How does a protein grip a surface where exposed leucines lie among acidic and polar side chains? It must cover the greasy groups while leaving the polar ones either water or a new partner. This is the problem that a bacterial carrier domain-containing protein poses for a 90-residue minibinder.

Target sequence: MTRSEQLKALRADVDALVHADEATVLAALPQWDSLAILLVVSHFEHVHEIEITGAQVRACRTVGDILNLIHSLS

Starting binder: MDREEFIEFIVNAVGIGEEDKEEVVEEAKEILEDEDMDEDKVRKLAKLFYKLFNRQKKISAEKLVRILKVLRRMYRSGEFEFLIELLFPQ

Predicted structure:
């Protein structure tokens, strides 16, 4: 799965990220909250078969940091 | 909101499929069986799902089951309480 495909799939599952690109700062997103974090965790388990924690997602600063979790934890 | 009202709330959000409703009900019951699940936690969980349903106008039963399974794991690992506390500051 290419990085572009990974971003597209993430945006499809997580509505807070619908307008985001890799450089987007998560804290600047109006819908970046615990529900968004839950949806990211659900996306990783369903699409990548990777168990991540809410804390790992919360530690990310940008959308690109979220995508990096696919690589570092697989 | 009590446990039965919570389950009805979740099921009513799913739409029509009867087979899919049973899976949703089973997964919701799994979360509610935890010994630490009191009335206050059920109320907070309902608020989280209310927010989810307002943002996801037509959520499939399949997606709802996936979310419920993740919530169960997060609750058992101690993360669910962390997320709820951040949404609803004490």
């Amino acid at each position: 799965m290419t990085r572009s495909e990974q971003l597209k799939a993430l945006r499809a599952d997580v509505d807070a990220l619908v307008h985001a690109d890799e450089a987007t700062v998560l804290a600047a997103l109006p819908q970046w909250d615990s529900l968004a974090i839950l949806l990211v965790v659900s996306h990783f388990e369903h699409v990548h078969e990777i168990e991540i924690t809410g804390a790992q997602v919360r530690a990310c600063r940008t959308v690109g940091d979220i995508l990096n979790l696919i690589h570092s934890l697989s | 909101m009590d446990r039965e009202e919570f389950i009805e709330f979740i099921v009513n959000a799913v739409g029509i499929g009867e087979e899919d409703k049973e899976e949703v009900v089973e997964e919701a019951k799994e979360i509610l069986e935890d010994e630490d699940m009191d009335e206050d936690k059920v109320r907070k969980l309902a608020k989280l799902f209310y927010k989810l349903f307002n943002r996801q106008k037509k959520i499939s039963a399949e997606k709802l089951v996936r979310i419920l399974k993740v919530l169960r794991r997060m609750y058992r690992s101690g993360e669910f309480e962390f997320l709820i506390e951040l949404l609803f500051p004490q």

Every structure and effect on binding here is computed, not measured. Each trial swaps binder residues in the working design, the best one so far.

## Trial 1

Binder L48 touches target L35, and binder L83 meets target S34. Is predicted binding lower or higher after L to W at position 48 and L to F at position 83?

Result: Lower. Both rings reach target L38 and W48 hydrogen-bonds to target S34, but position 83 loses its backbone bond to that serine. The added bulk may disturb the fit.

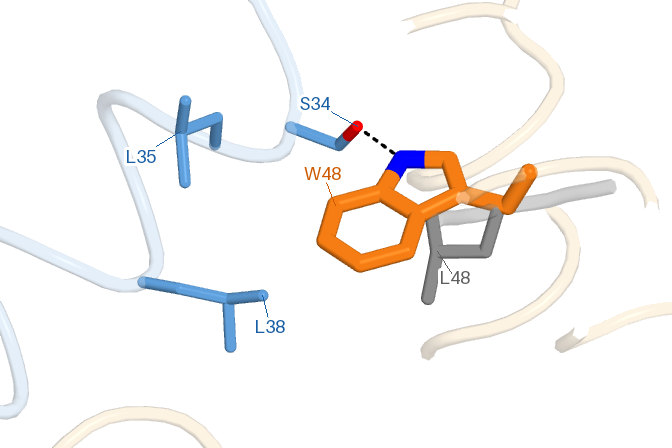
L to W at position 48, old binder overlaid on the new pose, with the old side chain gray, the new orange, and target S34, L35 and L38 blue. Dashes in these pictures mark polar contacts in a single prediction; the text goes by what most predictions agree on, which may be fewer bonds.

## Trial 2

Binder R55 forms salt bridges with target D15 and D33 and bonds to target Q31's backbone; binder L83 meets target S34. Could R to Y at position 55 and L to A at position 83 give a tighter hold?

Result: No, a looser hold is predicted. A83 keeps only the backbone bond to S34, and Y55 merely grazes those arginine partners. Losing positive charge beside the aspartates probably hurts.

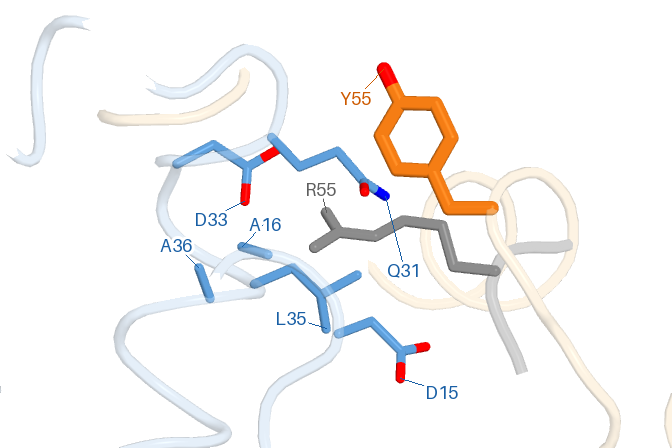
R to Y at position 55, with target D15, Q31 and D33.

## Trial 3

Binder V70 rests against target L38, V41 and S42, and binder L87 against target S34. Do V to I at position 70 and L to N at position 87 improve binding, or are they a liability?

Result: Neither; they are predicted to be neutral and are not kept. I70 also reaches target E45, while N87 loses contact and binder R66 loses its bond to target H46. Gains and losses may cancel.

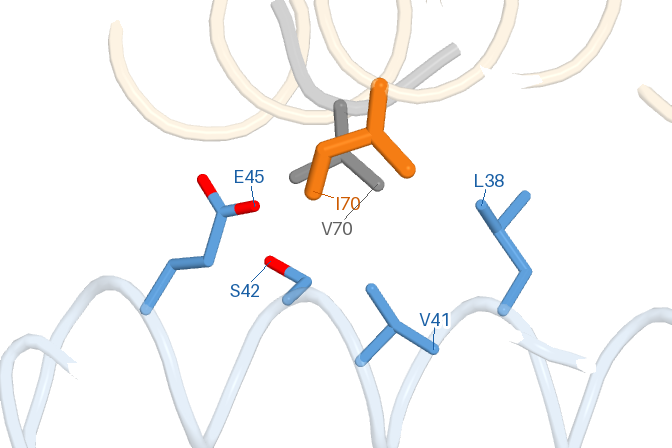
V to I at position 70, with target L38, V41, S42 and E45.

## Trial 4

Binder R55 pairs with target D15 and D33, and binder R66 bonds to target H46. Is predicted binding lower or higher after R to N at position 55 and R to S at position 66?

Result: Lower. N55 touches only target L35, and S66 bonds to target S42 instead. The missing salt bridges are again a likely cost.

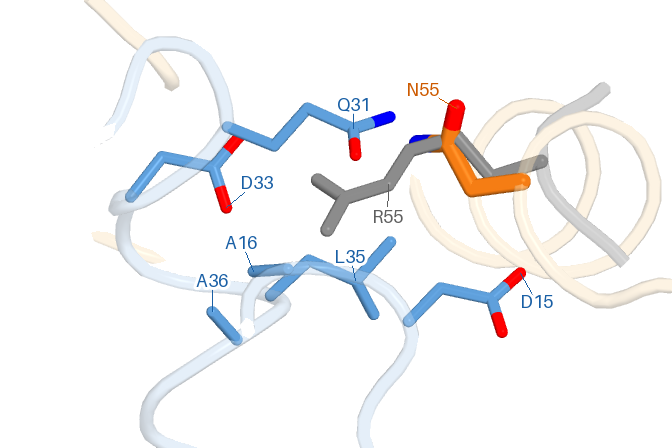
R to N at position 55, with target D15, D33 and L35.

## Trial 5

In helix 4, binder K63 bonds to target D13's backbone, and binder I67 covers target L38 and L39. Could K to I at position 63 and I to T at position 67 tighten the hold?

Result: No, the modelled hold is looser. I63 makes no lasting contact, and T67 keeps only L38. Isoleucine's side chain cannot donate lysine's hydrogen bond, which may contribute.

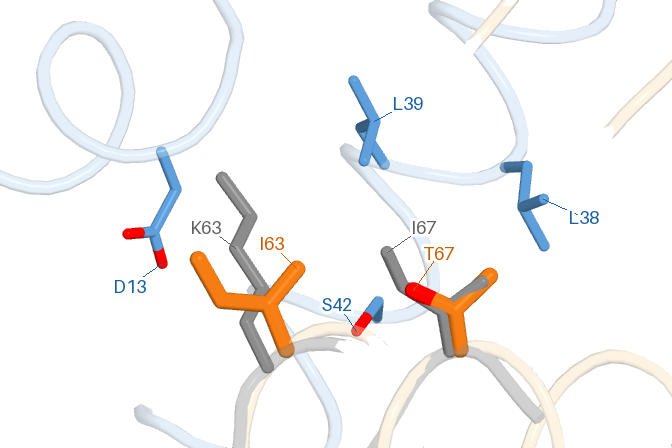
K to I at position 63 and I to T at position 67, with target D13, L38 and L39.

## Trial 6

Binder K51 pairs with target D33, while binder E79, in a loop, touches target T53 and bonds to target G54's backbone. Do K to M at position 51 and E to S at position 79 improve binding, or are they a liability?

Result: They are a predicted liability. Neither new residue engages the target, and binder R55 loses its bond to target Q31. Methionine lacks the charge, and serine probably lacks the reach.

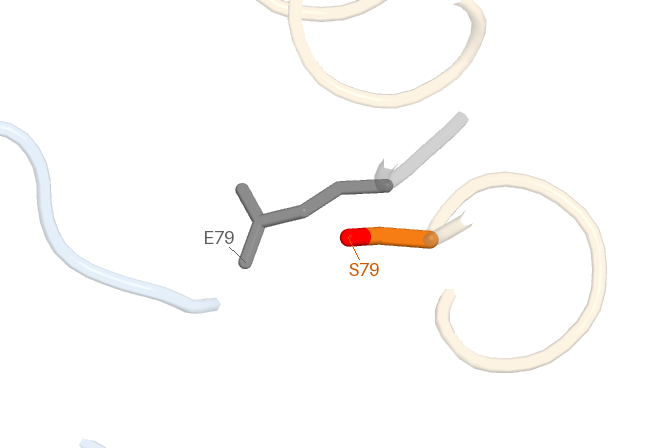
E to S at position 79, old binder overlaid on the new pose, with no target residue near enough to draw.

## Trial 7

Binder I67 covers target L38 and L39, and binder F82 leans on target R58. Is computed binding lower or higher after I to V at position 67 and F to Y at position 82?

Result: Lower. V67 keeps only L38, and Y82 just brushes target T53, G54 and A55. Lost packing apparently outweighs a new salt bridge between binder R66 and target D13.

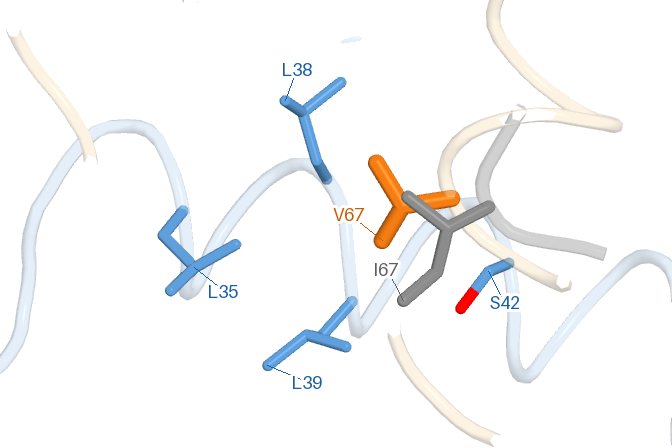
I to V at position 67, with target L35, L38, L39 and S42.

## Trial 8

Binder E62 grazes target H46, and binder I67 lies on target L38 and L39. Could E to Y at position 62 and I to Y at position 67 give a tighter hold?

Result: No, a looser hold is expected. Y62 adds no contact, Y67 trades L38 for target S42, and binder K63 loses its bond to target D13. A ring may be too bulky at position 67.

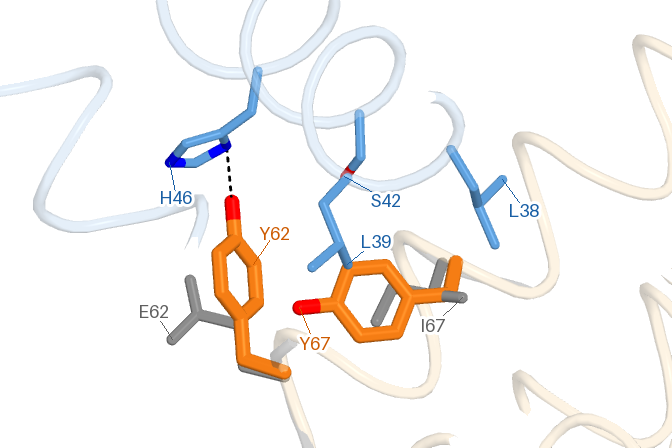
E to Y at position 62 and I to Y at position 67, with target L39, S42 and H46.

## Trial 9

In helix 5, binder L86 touches target R58 and binder L87 touches target S34. Do L to E at position 86 and L to Y at position 87 improve binding, or are they a liability?

Result: Neither; the prediction is neutral, so the starting binder stays. E86 hydrogen-bonds to S34 and Y87 settles on target L35, perhaps an even exchange.

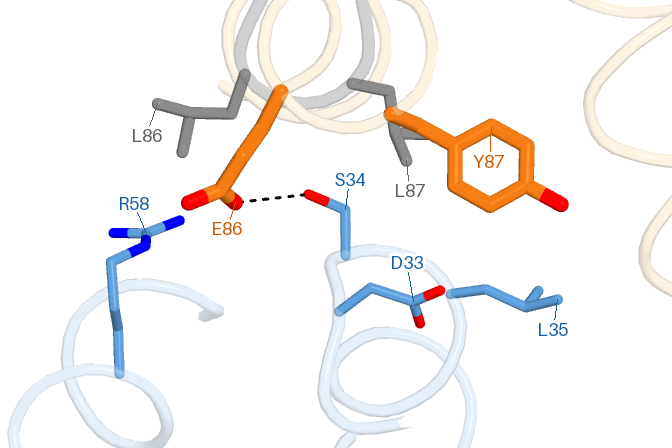
L to E at position 86 and L to Y at position 87, with target S34, L35 and R58.

## Trial 10

Binder R66 bonds to target H46, and binder V70 sits against target L38, V41 and S42. Is predicted binding lower or higher after R to N at position 66 and V to T at position 70?

Result: Higher, and both swaps enter the working design. N66 makes backbone hydrogen bonds to S42 and H46. T70 still touches V41 and now bonds to target S42, E45 and H46. Threonine is valine-sized but carries a hydroxyl, which plausibly suits this polar patch, though neither swap is tested alone.

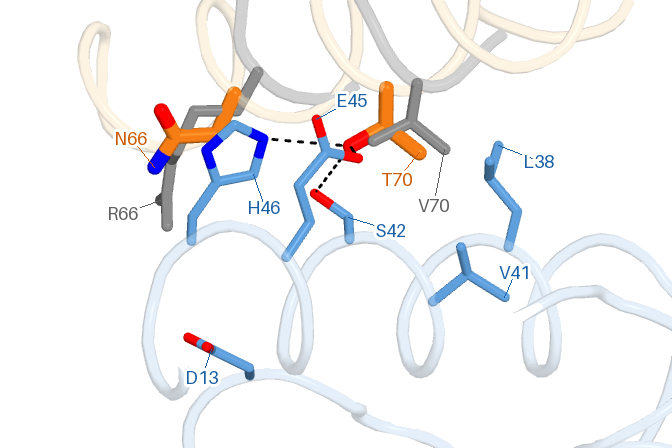
R to N at position 66 and V to T at position 70, with target V41, S42, E45 and H46.

## Trial 11

Binder I67 now rests on target L39, and binder T70 bonds to target S42, E45 and H46. Could I to L at position 67 and T to I at position 70 tighten the hold?

Result: No, the predicted hold is far looser. L67 shifts to target L38, and I70 fills space without hydrogen bonding. Since isoleucine was tolerated in place of valine, the lost hydroxyl seems a likelier cause than bulk, although L67 may contribute.

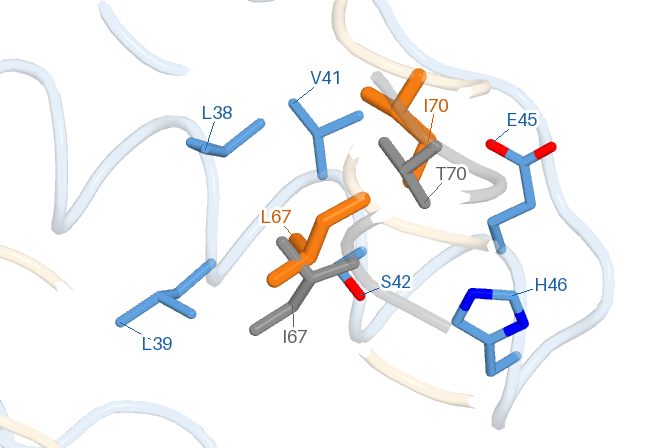
I to L at position 67 and T to I at position 70, with target L38, L39, S42, E45 and H46.

## Trial 12

Binder N66 bonds to target S42 and H46, and binder E79 engages target T53 and G54. Do N to H at position 66 and E to L at position 79 improve binding, or are they a liability?

Result: They are a computed liability. H66 keeps H46 but loses S42, and L79 has no stable contact. Both surrender hydrogen bonds, so either could be responsible.

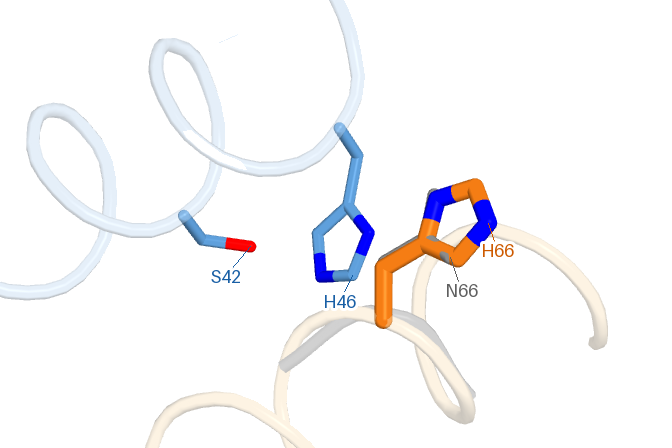
N to H at position 66, with target S42 and H46.

## Trial 13

Binder Q56, in a loop, touches target D15, while binder L87 now has no lasting contact. Is predicted binding lower or higher after Q to E at position 56 and L to M at position 87?

Result: Higher, and both swaps join the working design. E56 bonds to D15's backbone and reaches target L39; M87 stays unengaged. Binder K57 gains a backbone bond to D15, and binder M74 meets target L38. These gains apparently outweigh placing like charges close together.

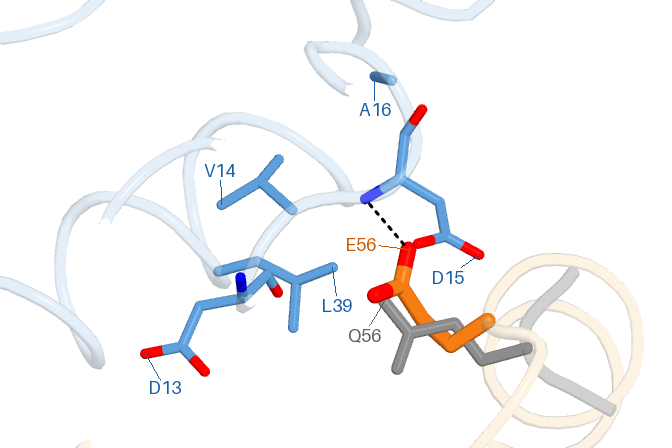
Q to E at position 56, with target D15 and L39.

## Trial 14

Binder I67 touches target L39, and binder L86 now covers target S34 and L38. Could I to V at position 67 and L to E at position 86 give a tighter hold?

Result: No, the modelled hold is far looser. V67 moves to L38, and E86 exchanges L38 for a salt bridge with target R58. Binder E56 also lets go of target D15, which may matter more than the local changes.

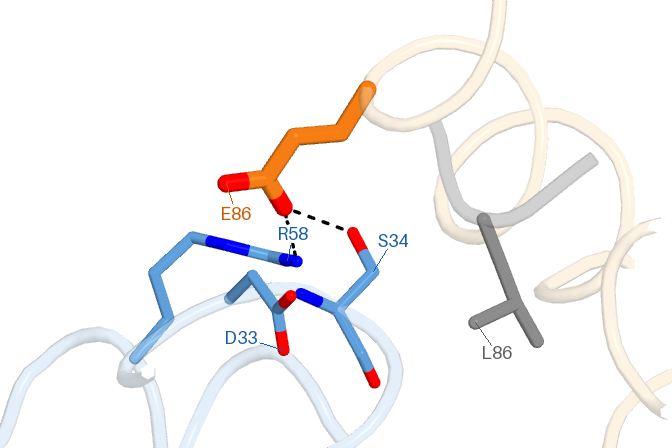
L to E at position 86, old binder overlaid on the new pose, with target D33, S34 and R58.

## Trial 15

Binder I16, in a loop, has no regular target partner; binder L86 covers target S34 and L38. Do I to A at position 16 and L to E at position 86 improve binding, or are they a liability?

Result: They are a large predicted liability. E86 bonds to S34 and pairs with target R58, but binder E56 again loses its bond to target D15. A16 makes no contact, so any effect it has is presumably indirect.

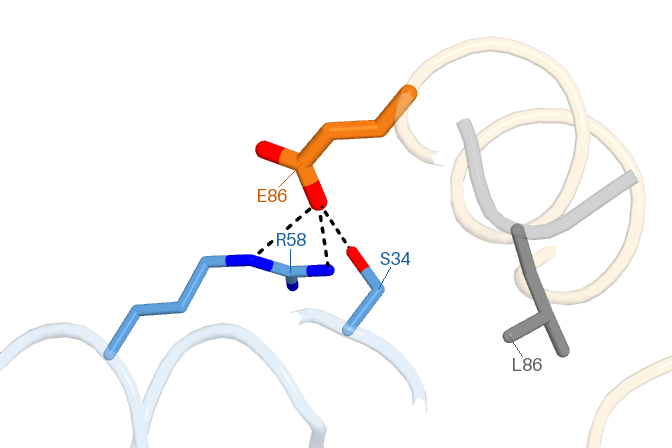
L to E at position 86, old binder overlaid on the new pose, with target S34 and R58.

## Trial 16

Binder I31, in helix 2, makes no lasting target contact, and binder I67 touches target L39. Is predicted binding lower or higher after I to V at position 31 and I to V at position 67?

Result: Neither; it is essentially the same, and the working design stays. V31 remains unengaged, and V67 shifts to target L38. Valine at 67 thus seems insufficient to explain trial 14.

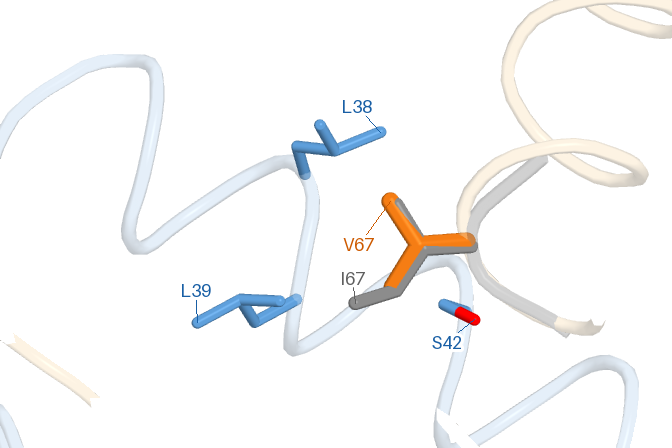
I to V at position 67, with target L38, L39 and S42.

## Trial 17

Binder K21, in helix 2, has no stable target partner; binder L86 covers target S34 and L38. Could K to D at position 21 and L to E at position 86 tighten the hold?

Result: No, the predicted hold stays similar, and neither swap is kept. D21 makes no contact, E86 engages target S34 and R58, and binder L48 and L83 take over L38. Binder E56 keeps its bond to target D15, suggesting that the large drops with E86 involve losing it. The contacts do not explain why only some combinations break it.

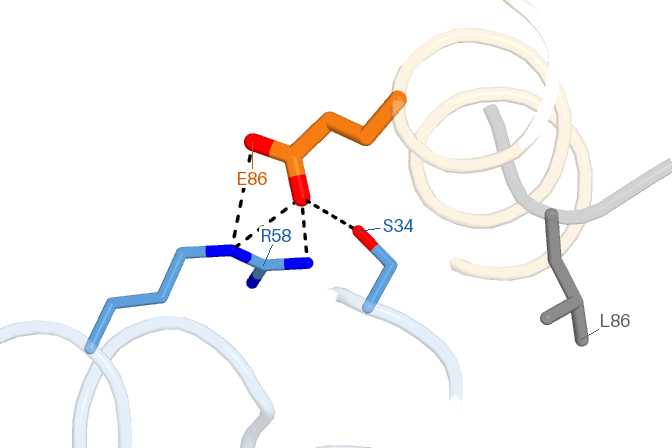
L to E at position 86, with target S34 and R58.

## Trial 18

Binder K51 pairs with target D33, and binder E56 bonds to target D15's backbone. Do K to N at position 51 and E to Y at position 56 improve binding, or are they a liability?

Result: They are a predicted liability. Y56 keeps the backbone bond and also bonds to D15's side chain, but N51 only skims target L35, and binder K57 loses D15. As in trial 6, the lost salt bridge is a plausible cause.

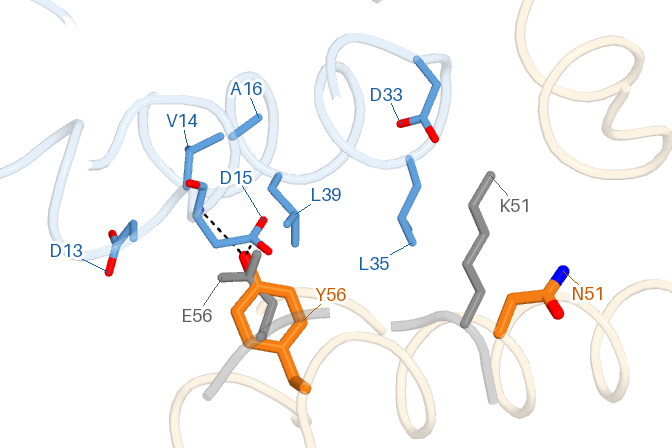
K to N at position 51 and E to Y at position 56, with target D15, D33, L35 and L39.

## What the target wants

The best design comes from trial 13 and carries Q to E at position 56, R to N at position 66, V to T at position 70 and L to M at position 87. It is predicted to bind far better than the start, with a confidently modelled interface.

Final binder: MDREEFIEFIVNAVGIGEEDKEEVVEEAKEILEDEDMDEDKVRKLAKLFYKLFNREKKISAEKLVNILKTLRRMYRSGEFEFLIELMFPQ

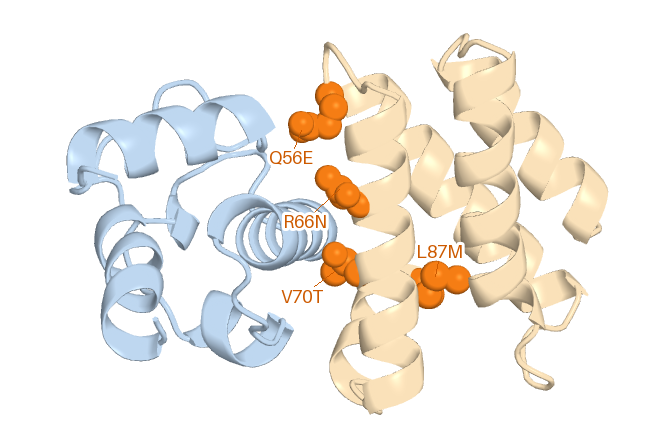
The final complex, target pale blue and binder pale orange, with side chains that differ from the start as orange spheres.

The predictions favor a nonpolar center ringed by polar partners, though paired swaps leave individual credit uncertain. Binder L48, L52, I67, L71, M74, F82 and L86 cover the target's L35, L38 and L39. Around them, the favored binder has positive K51 and R55 for target D33, compact polar N66 and T70 for the target's S42, E45 and H46 patch, and E56, K63 and E79 reaching the target backbone at D15, D13 and G54 respectively.

The predictions argue against neutralizing binder positions 51 or 55, removing hydrogen-bonding groups at 63, 70 or 79, and adding large rings at 48, 67 or 83. They also favor checking combinations: valine at 67 and glutamate at 86 are each tolerated in other pairings, yet together sharply weaken predicted binding.